Client: The target is a DUF1971 domain-containing protein, with this sequence: MKPYRITSEFNEITLPAGLRQRHATKAGVWAVIRILEGTATLVYVDTGEVRHLTPCEPGLIKPEQTHYLKLSGLVRLKLEFYDSDPVHSL

The starting binder is a nanobody: EVQLLESGGGEVQPGGSLRLSCAASGFTLGKDQMSWYRQAPGKQREWVSVIDSRGIIDYAESVKGRFTISRDNAKNTLYLQMSSLRAEDTAVYYCVRVSYPGGSYQMATEVYWGQGTLVTVKP

Structure prediction before any mutation:
Amino acid sequence: MKPYRITSEFNEITLPAGLRQRHATKAGVWAVIRILEGTATLVYVDTGEVRHLTPCEPGLIKPEQTHYLKLSGLVRLKLEFYDSDPVHSL
Amino acid sequence: EVQLLESGGGEVQPGGSLRLSCAASGFTLGKDQMSWYRQAPGKQREWVSVIDSRGIIDYAESVKGRFTISRDNAKNTLYLQMSSLRAEDTAVYYCVRVSYPGGSYQMATEVYWGQGTLVTVKP
């Protein structure tokens, strides 16, 4: 399974503002947040679940799942986008 | 040449207000992500607020409800209206531009910092 798109790396300064606010992927689009350095907090708005992402703990976003990121310090990350369930790419 | 020139800092009493300005040149401010950061003496830089090209706005919890970010595209200027100022708001405030050549999710990003403007909230 390969993503159809991989973003550039972002850090705590360059993270697009939309990712700090509640948003969702479009129907049929999964995303994986990969931490390259540091940590980030992923909040799923629909369930209230909070995940602490690390280089060993990527974040999965299901289609239309409302979420946002919280950053507390230094981080490097990227996003991967898939048109099918990426469970085998985690 | 990209330039970011902050102004509007100064001394205020607790509970007072200031409006910071960041005059931009060399790019169209309304098409980029613009942020305010601050740094108090001896402390790490702290994110204050952000506005992006779509008008998405967010604030650090410590300033939410007291600070308002805005821009005037005709003047190519970013603003931070600060009210209900407290001693802990004392810092040098920086205007920060994040540019995404080739789009928001491209590999190459560029970060530009202004020189800063000092805000001092007197005891």

Consultant: Every structure and change in binding here is computed, not measured.

Client: Numbering sequentially along each chain, the first candidate swaps V to F at position 98 in the binder's CDR3. The valine rests against target I13 and T14. Should I expect this to leave binding intact, or change it?

Consultant: Expect a change, much for the worse. No reliable bound arrangement emerges, possibly because the ring is too bulky for the space valine fills. The starting design remains the parent, the one each swap is made on.

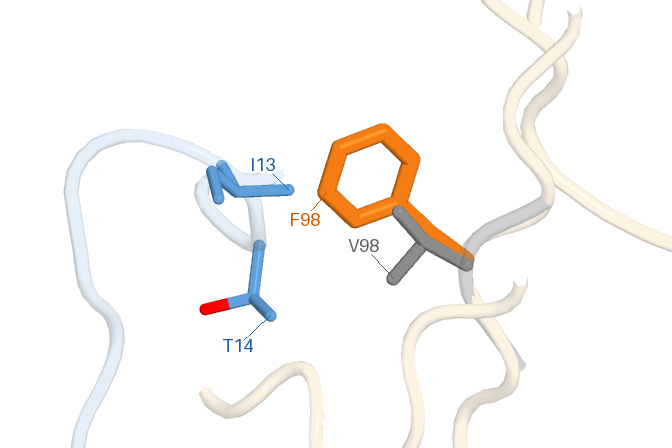
V to F at position 98, overlaid on the parent's pose, with the old side chain gray, the new one orange, and target I13 and T14 blue. Here and below, any dashes link polar atoms that lie close in one sampled model; the text goes by what most predictions agree on, which may be fewer bonds.

Client: Binder Y100 lies against target F10 and hydrogen-bonds to the T14 backbone. Can Y to D at position 100 out-bind the parent?

Consultant: No, it is predicted to fall short, and its placement is uncertain. A short, charged aspartate probably cannot replace tyrosine's reach or aromatic surface.

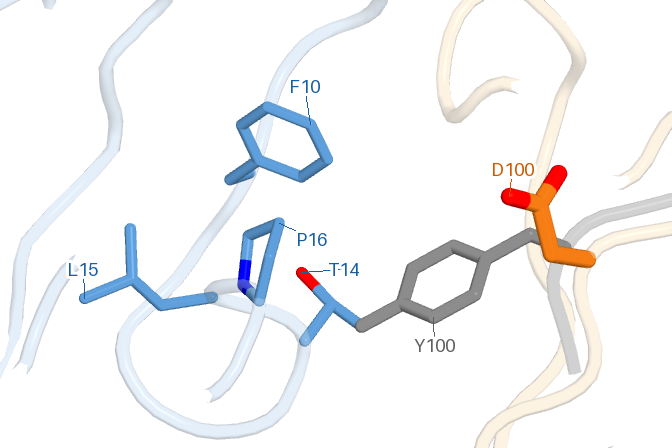
Y to D at position 100, with target F10, T14, L15 and P16.

Client: Q106 in CDR3 hydrogen-bonds through its backbone to target S8. What is the expected outcome of Q to N at position 106?

Consultant: Likely comparable to the parent, which stays. Asparagine only grazes S8, so that bond and the longer amide side chain both seem dispensable.

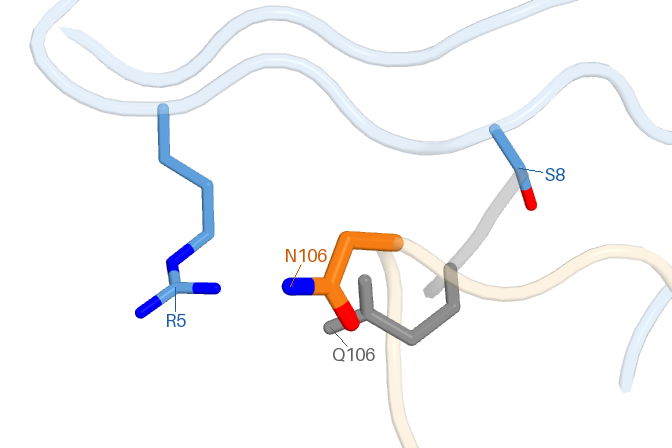
Q to N at position 106, with target R5 and S8.

Client: Back to the binder valine beside target I13 and T14. Is V to H at position 98 tolerated without loss of affinity?

Consultant: No, predicted affinity drops sharply, and the binder cannot be placed with confidence. Histidine and phenylalanine differ in polarity yet fare alike, which suggests that a ring fits poorly here.

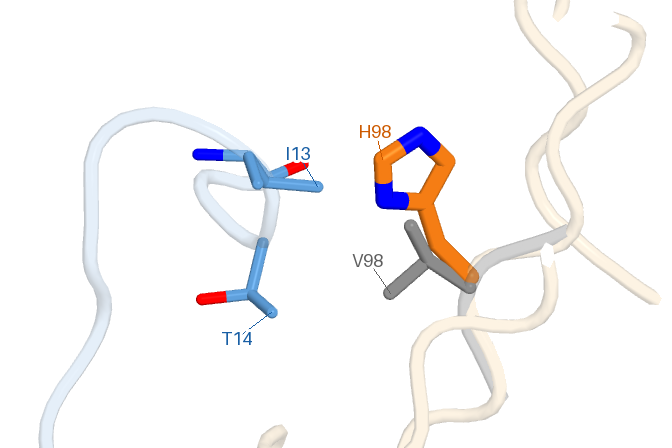
V to H at position 98, overlaid on the parent's pose, with target I13 and T14.

Client: Binder Y105 leans on target R5 and F10, and its backbone hydrogen-bonds to that of S8. What consequence does Y to G at position 105 have?

Consultant: Essentially none for predicted binding, so the parent keeps its tyrosine. Glycine gives up the ring contacts but retains the bond to S8 and adds another through its backbone. The main chain may matter most here.

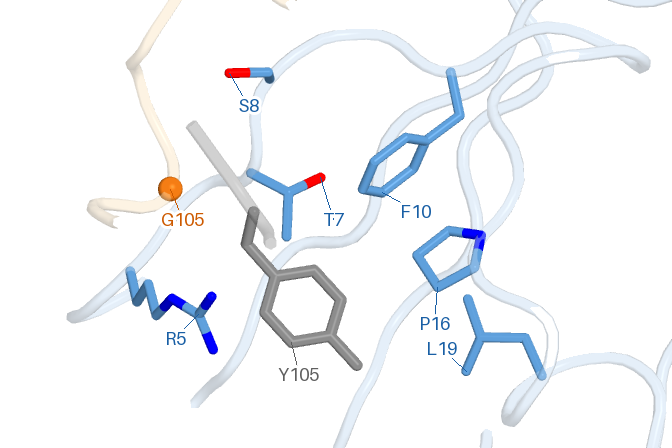
Y to G at position 105, with target R5, T7, S8, F10, P16 and L19.

Client: D52 in CDR2 sits against A17 in a target helix. Does the candidate with D to I at position 52 lose affinity?

Consultant: Yes, a large loss is predicted, with no dependable pose. A hydrophobic residue might seem to suit alanine, so the contact does not explain this. Perhaps aspartate helps shape CDR2, or branched isoleucine crowds the helix.

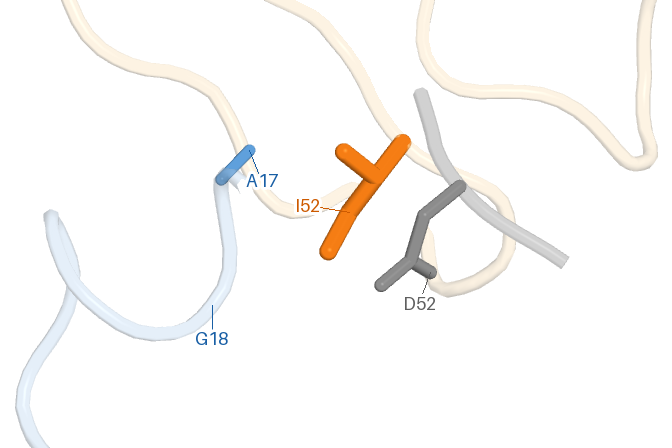
D to I at position 52, with target A17 and G18.

Client: Take Q to E at position 106, where the binder's backbone bonds to target S8. Should I expect binding to stay intact, or change?

Consultant: Expect a change for the better. Glutamate settles against R5, on a target strand, and forms a salt bridge with it. Since neutral asparagine made little difference, the negative charge is the likely cause. This candidate becomes the parent.

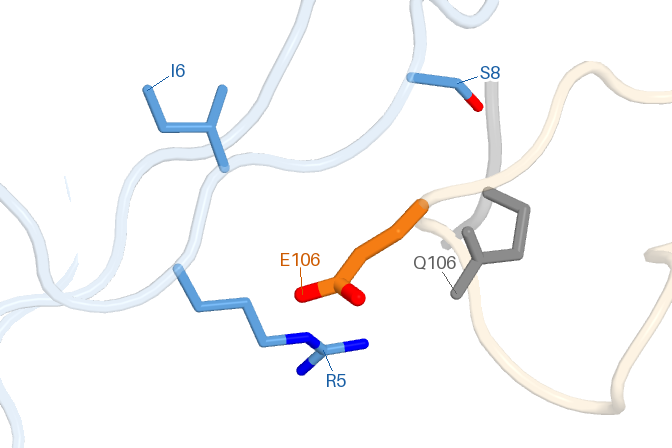
Q to E at position 106, with target R5, I6 and S8.

Client: In that parent, I56 of CDR2 touches target A17 and Q21. Can I to N at position 56 out-bind it?

Consultant: No, the prediction is a tie, and isoleucine stays. Asparagine keeps the Q21 contact and loses A17, suggesting that this position need not reach both.

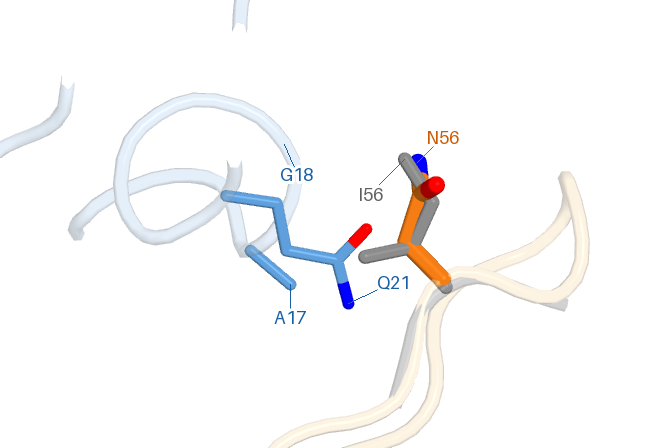
I to N at position 56, with target A17, G18 and Q21.

Client: T109 in CDR3 now rests on target loop residues F10 and T14. What outcome is expected for T to P at position 109?

Consultant: Likely improved binding, so proline joins E106 in the parent. It touches the same two residues, while binder E106 stops packing against R5 but keeps its salt bridge. With no contact gained, a plausible reason is that proline's ring holds CDR3 in a shape suited to the target.

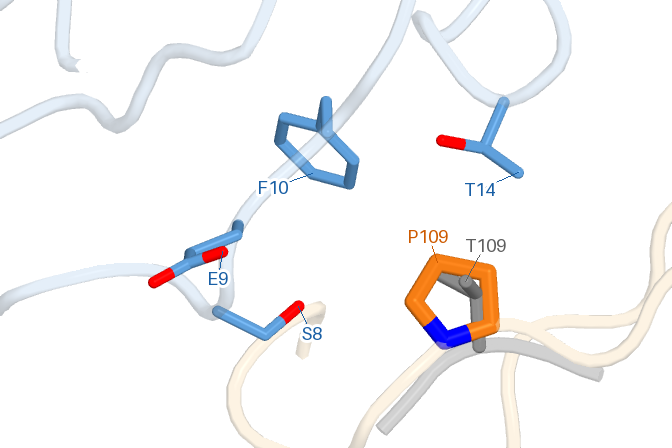
T to P at position 109, with target S8, E9, F10 and T14.

Client: With that proline against target F10 and T14, is P to N at position 109 tolerated without loss of affinity?

Consultant: No, computed affinity falls steeply. Asparagine holds only T14. Elsewhere, binder Q33 stops packing against target A17, binder Y100 leaves F10, and binder Y105 loses its backbone pairing with S8. Such scattered losses suggest that the loop shifts without proline.

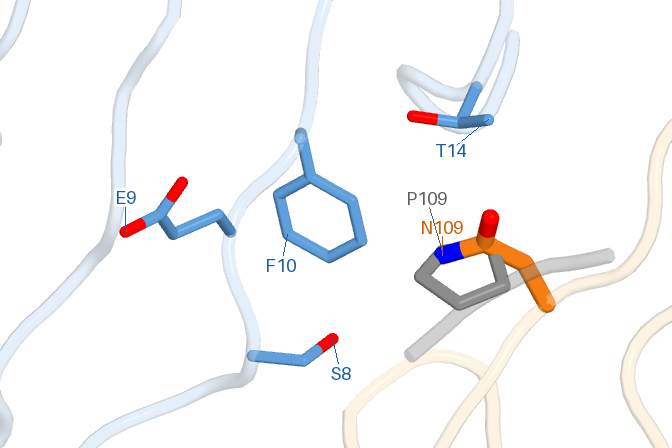
P to N at position 109, with target S8, E9, F10 and T14.

Client: S104 in CDR3 has no lasting contact with the target. What does S to D at position 104 do to binding?

Consultant: Predicted binding is about unchanged, and serine stays. Aspartate merely brushes target R5. A nearby negative charge is apparently not enough, perhaps because binder E106 already pairs with that arginine.

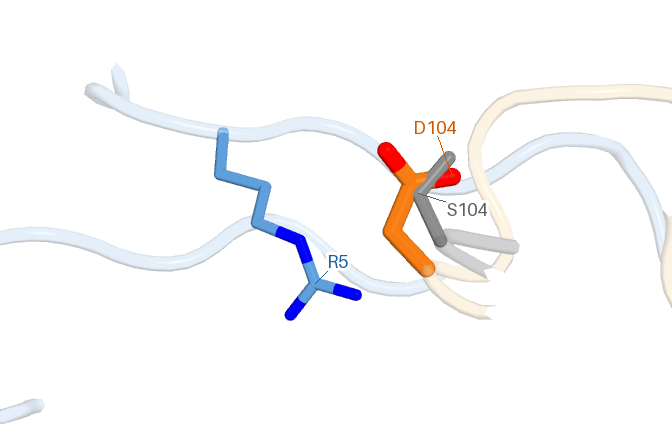
S to D at position 104, with target R5.

Client: Q33 in CDR1 hydrogen-bonds to the target backbone at L15 and A17, and nestles against P16 and A17. Does Q to V at position 33 cost affinity?

Consultant: Yes, the predicted cost is large. Valine makes no stable contact, and binder V50, D52 and I56 all lose target A17. Binder Y100 gains packing with target T14, and binder Y105 with L19, without making up for it. Glutamine's amide probably anchors the start of the helix through bonds that valine's side chain cannot form.

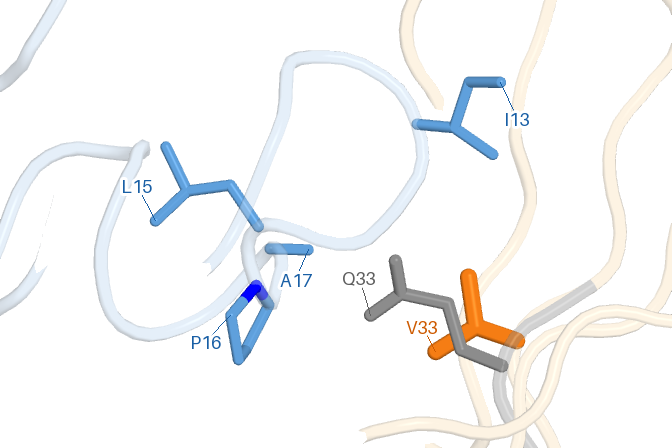
Q to V at position 33, with target I13, L15, P16 and A17.

Client: V50 in CDR2 also meets target A17. Should I expect V to N at position 50 to preserve binding, or change it?

Consultant: Expect it to worsen. Asparagine scarcely reaches A17. Binder Q33 loses target P16, binder I56 loses A17, and binder I57 loses its backbone bond to Q21, though Y100 in CDR3 gains packing with T14. The alanine's methyl group likely prefers a nonpolar partner.

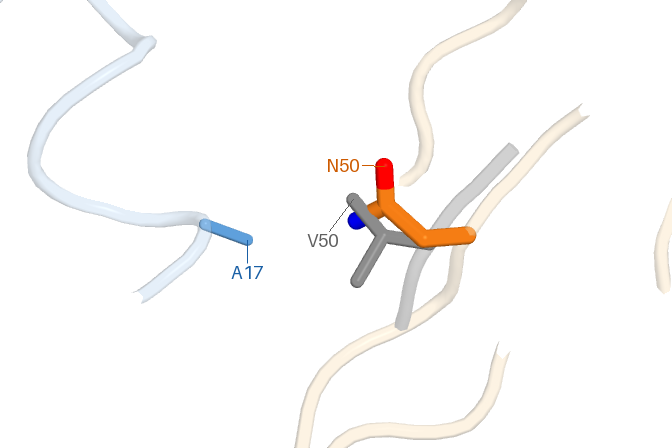
V to N at position 50, with target A17.

Client: Can P to Y at position 109, replacing the proline on target F10 and T14, out-bind the parent?

Consultant: No, it is predicted to fall far short. Tyrosine spreads over target S8, E9, F10 and T14 and hydrogen-bonds to the E9 backbone. However, binder Y100 loses F10 and binder Y105 loses its backbone bonds to S8. The big ring seems to make its contacts at the expense of the rest of CDR3.

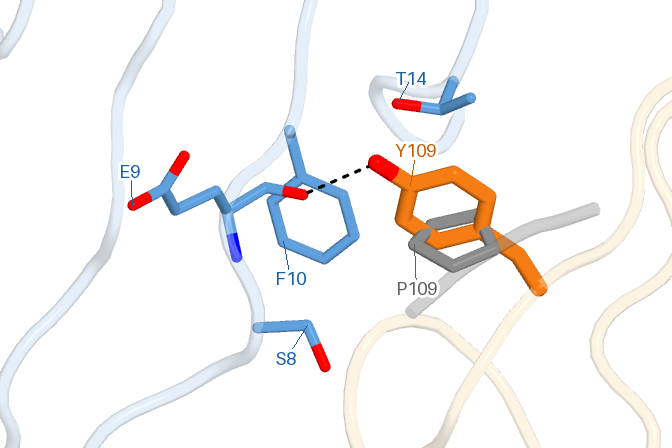
P to Y at position 109, with target S8, E9, F10 and T14.

Client: And what is the expected outcome of P to I at position 109, beside the same target pair?

Consultant: Likely severely impaired binding. Isoleucine still touches F10 and T14, and binder E106 gains packing with R5 and a backbone bond to S8, but binder Y100 again loses F10. Asparagine, tyrosine and isoleucine share that loss, which supports the idea that proline positions the loop.

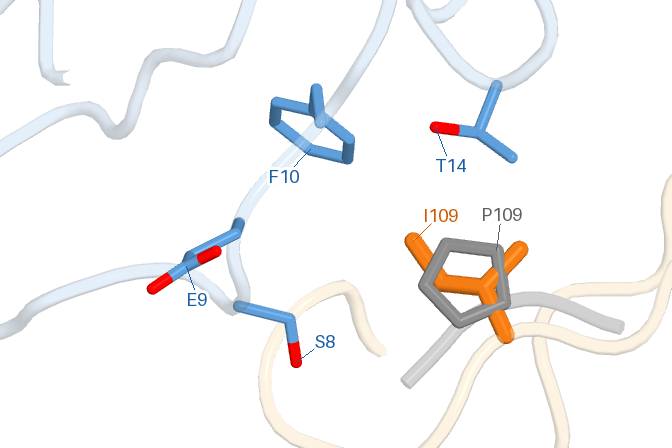
P to I at position 109, with target S8, E9, F10 and T14.

Client: A108 in CDR3 only skims target S8. Is A to Q at position 108 tolerated?

Consultant: Yes, with modelled affinity about unchanged, so alanine stays. Glutamine makes only glancing contact with target S8 and E9, as would fit a position at the edge of the interface.

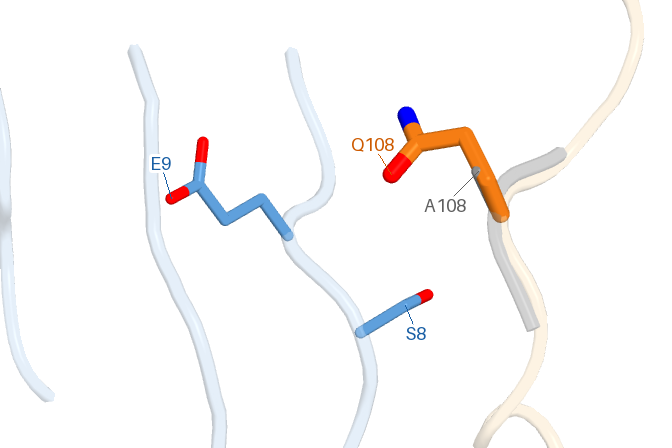
A to Q at position 108, with target S8 and E9.

Client: Binder V98 still lies against target I13 and T14. Does the candidate with V to I at position 98 lose affinity?

Consultant: No, predicted affinity is preserved, though the parent keeps valine. Isoleucine retains only the T14 contact. A branched aliphatic side chain appears to fit where the rings do not.

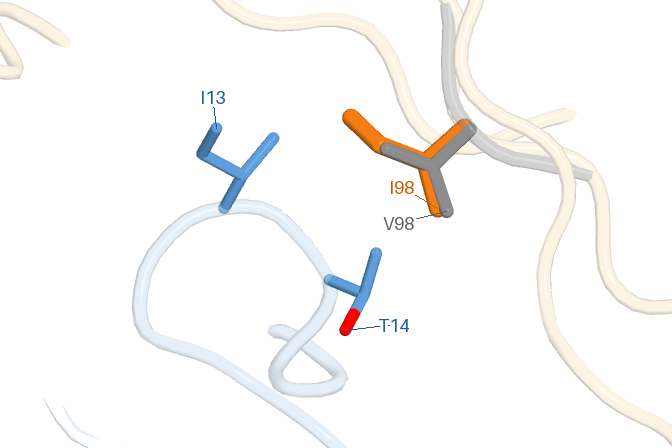
V to I at position 98, with target I13 and T14.

Client: Binder I56 contacts target A17 and Q21. What consequence does I to L at position 56 have?

Consultant: Predicted binding becomes stronger, and the swap is kept. Leucine rests on Q21 alone, while binder Q33, D52 and V98 lose their packing with target P16, A17 and I13, respectively. These contacts do not explain the gain, though leucine's different branching may sit more comfortably beside Q21.

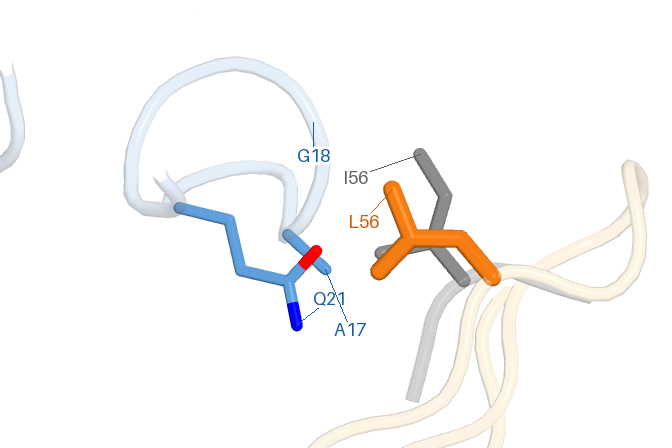
I to L at position 56, with target A17, G18 and Q21.

Client: Which design comes out best overall?

Consultant: That candidate, which combines Q to E at position 106, T to P at position 109 and I to L at position 56. It is predicted to bind far better than the start, and its interface is modelled with confidence. Its sequence is: EVQLLESGGGEVQPGGSLRLSCAASGFTLGKDQMSWYRQAPGKQREWVSVIDSRGLIDYAESVKGRFTISRDNAKNTLYLQMSSLRAEDTAVYYCVRVSYPGGSYEMAPEVYWGQGTLVTVKP

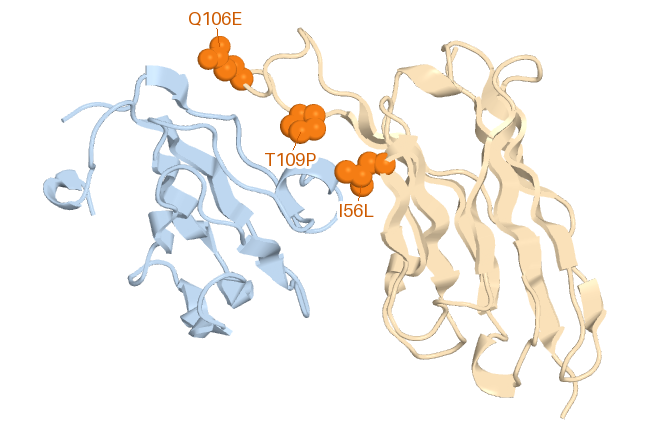
The whole final complex, target pale blue and binder pale orange, with the changed binder side chains L56, E106 and P109 as orange spheres.

Client: So what does this target want from a binder?

Consultant: In CDR3, the predictions favor glutamate at 106 to pair with target R5, proline at 109 against F10 and T14, and tyrosine at 100 to cover F10 and bond to the T14 backbone. Position 98 suits valine or isoleucine. Target S8 is held by the binder's backbone at 105 and 107, so loop shape probably matters as much as side-chain chemistry.

Around the target helix, they favor glutamine at binder position 33 to bond to the A17 backbone, valine at 50, aspartate at 52, and leucine at 56 beside target Q21. Binder positions 104, 105 and 108 accept the swaps tried without benefit.

The predictions argue against rings at 98, aspartate at 100, valine at 33, asparagine at 50, isoleucine at 52, and giving up proline at 109, even for a residue that touches more of the target.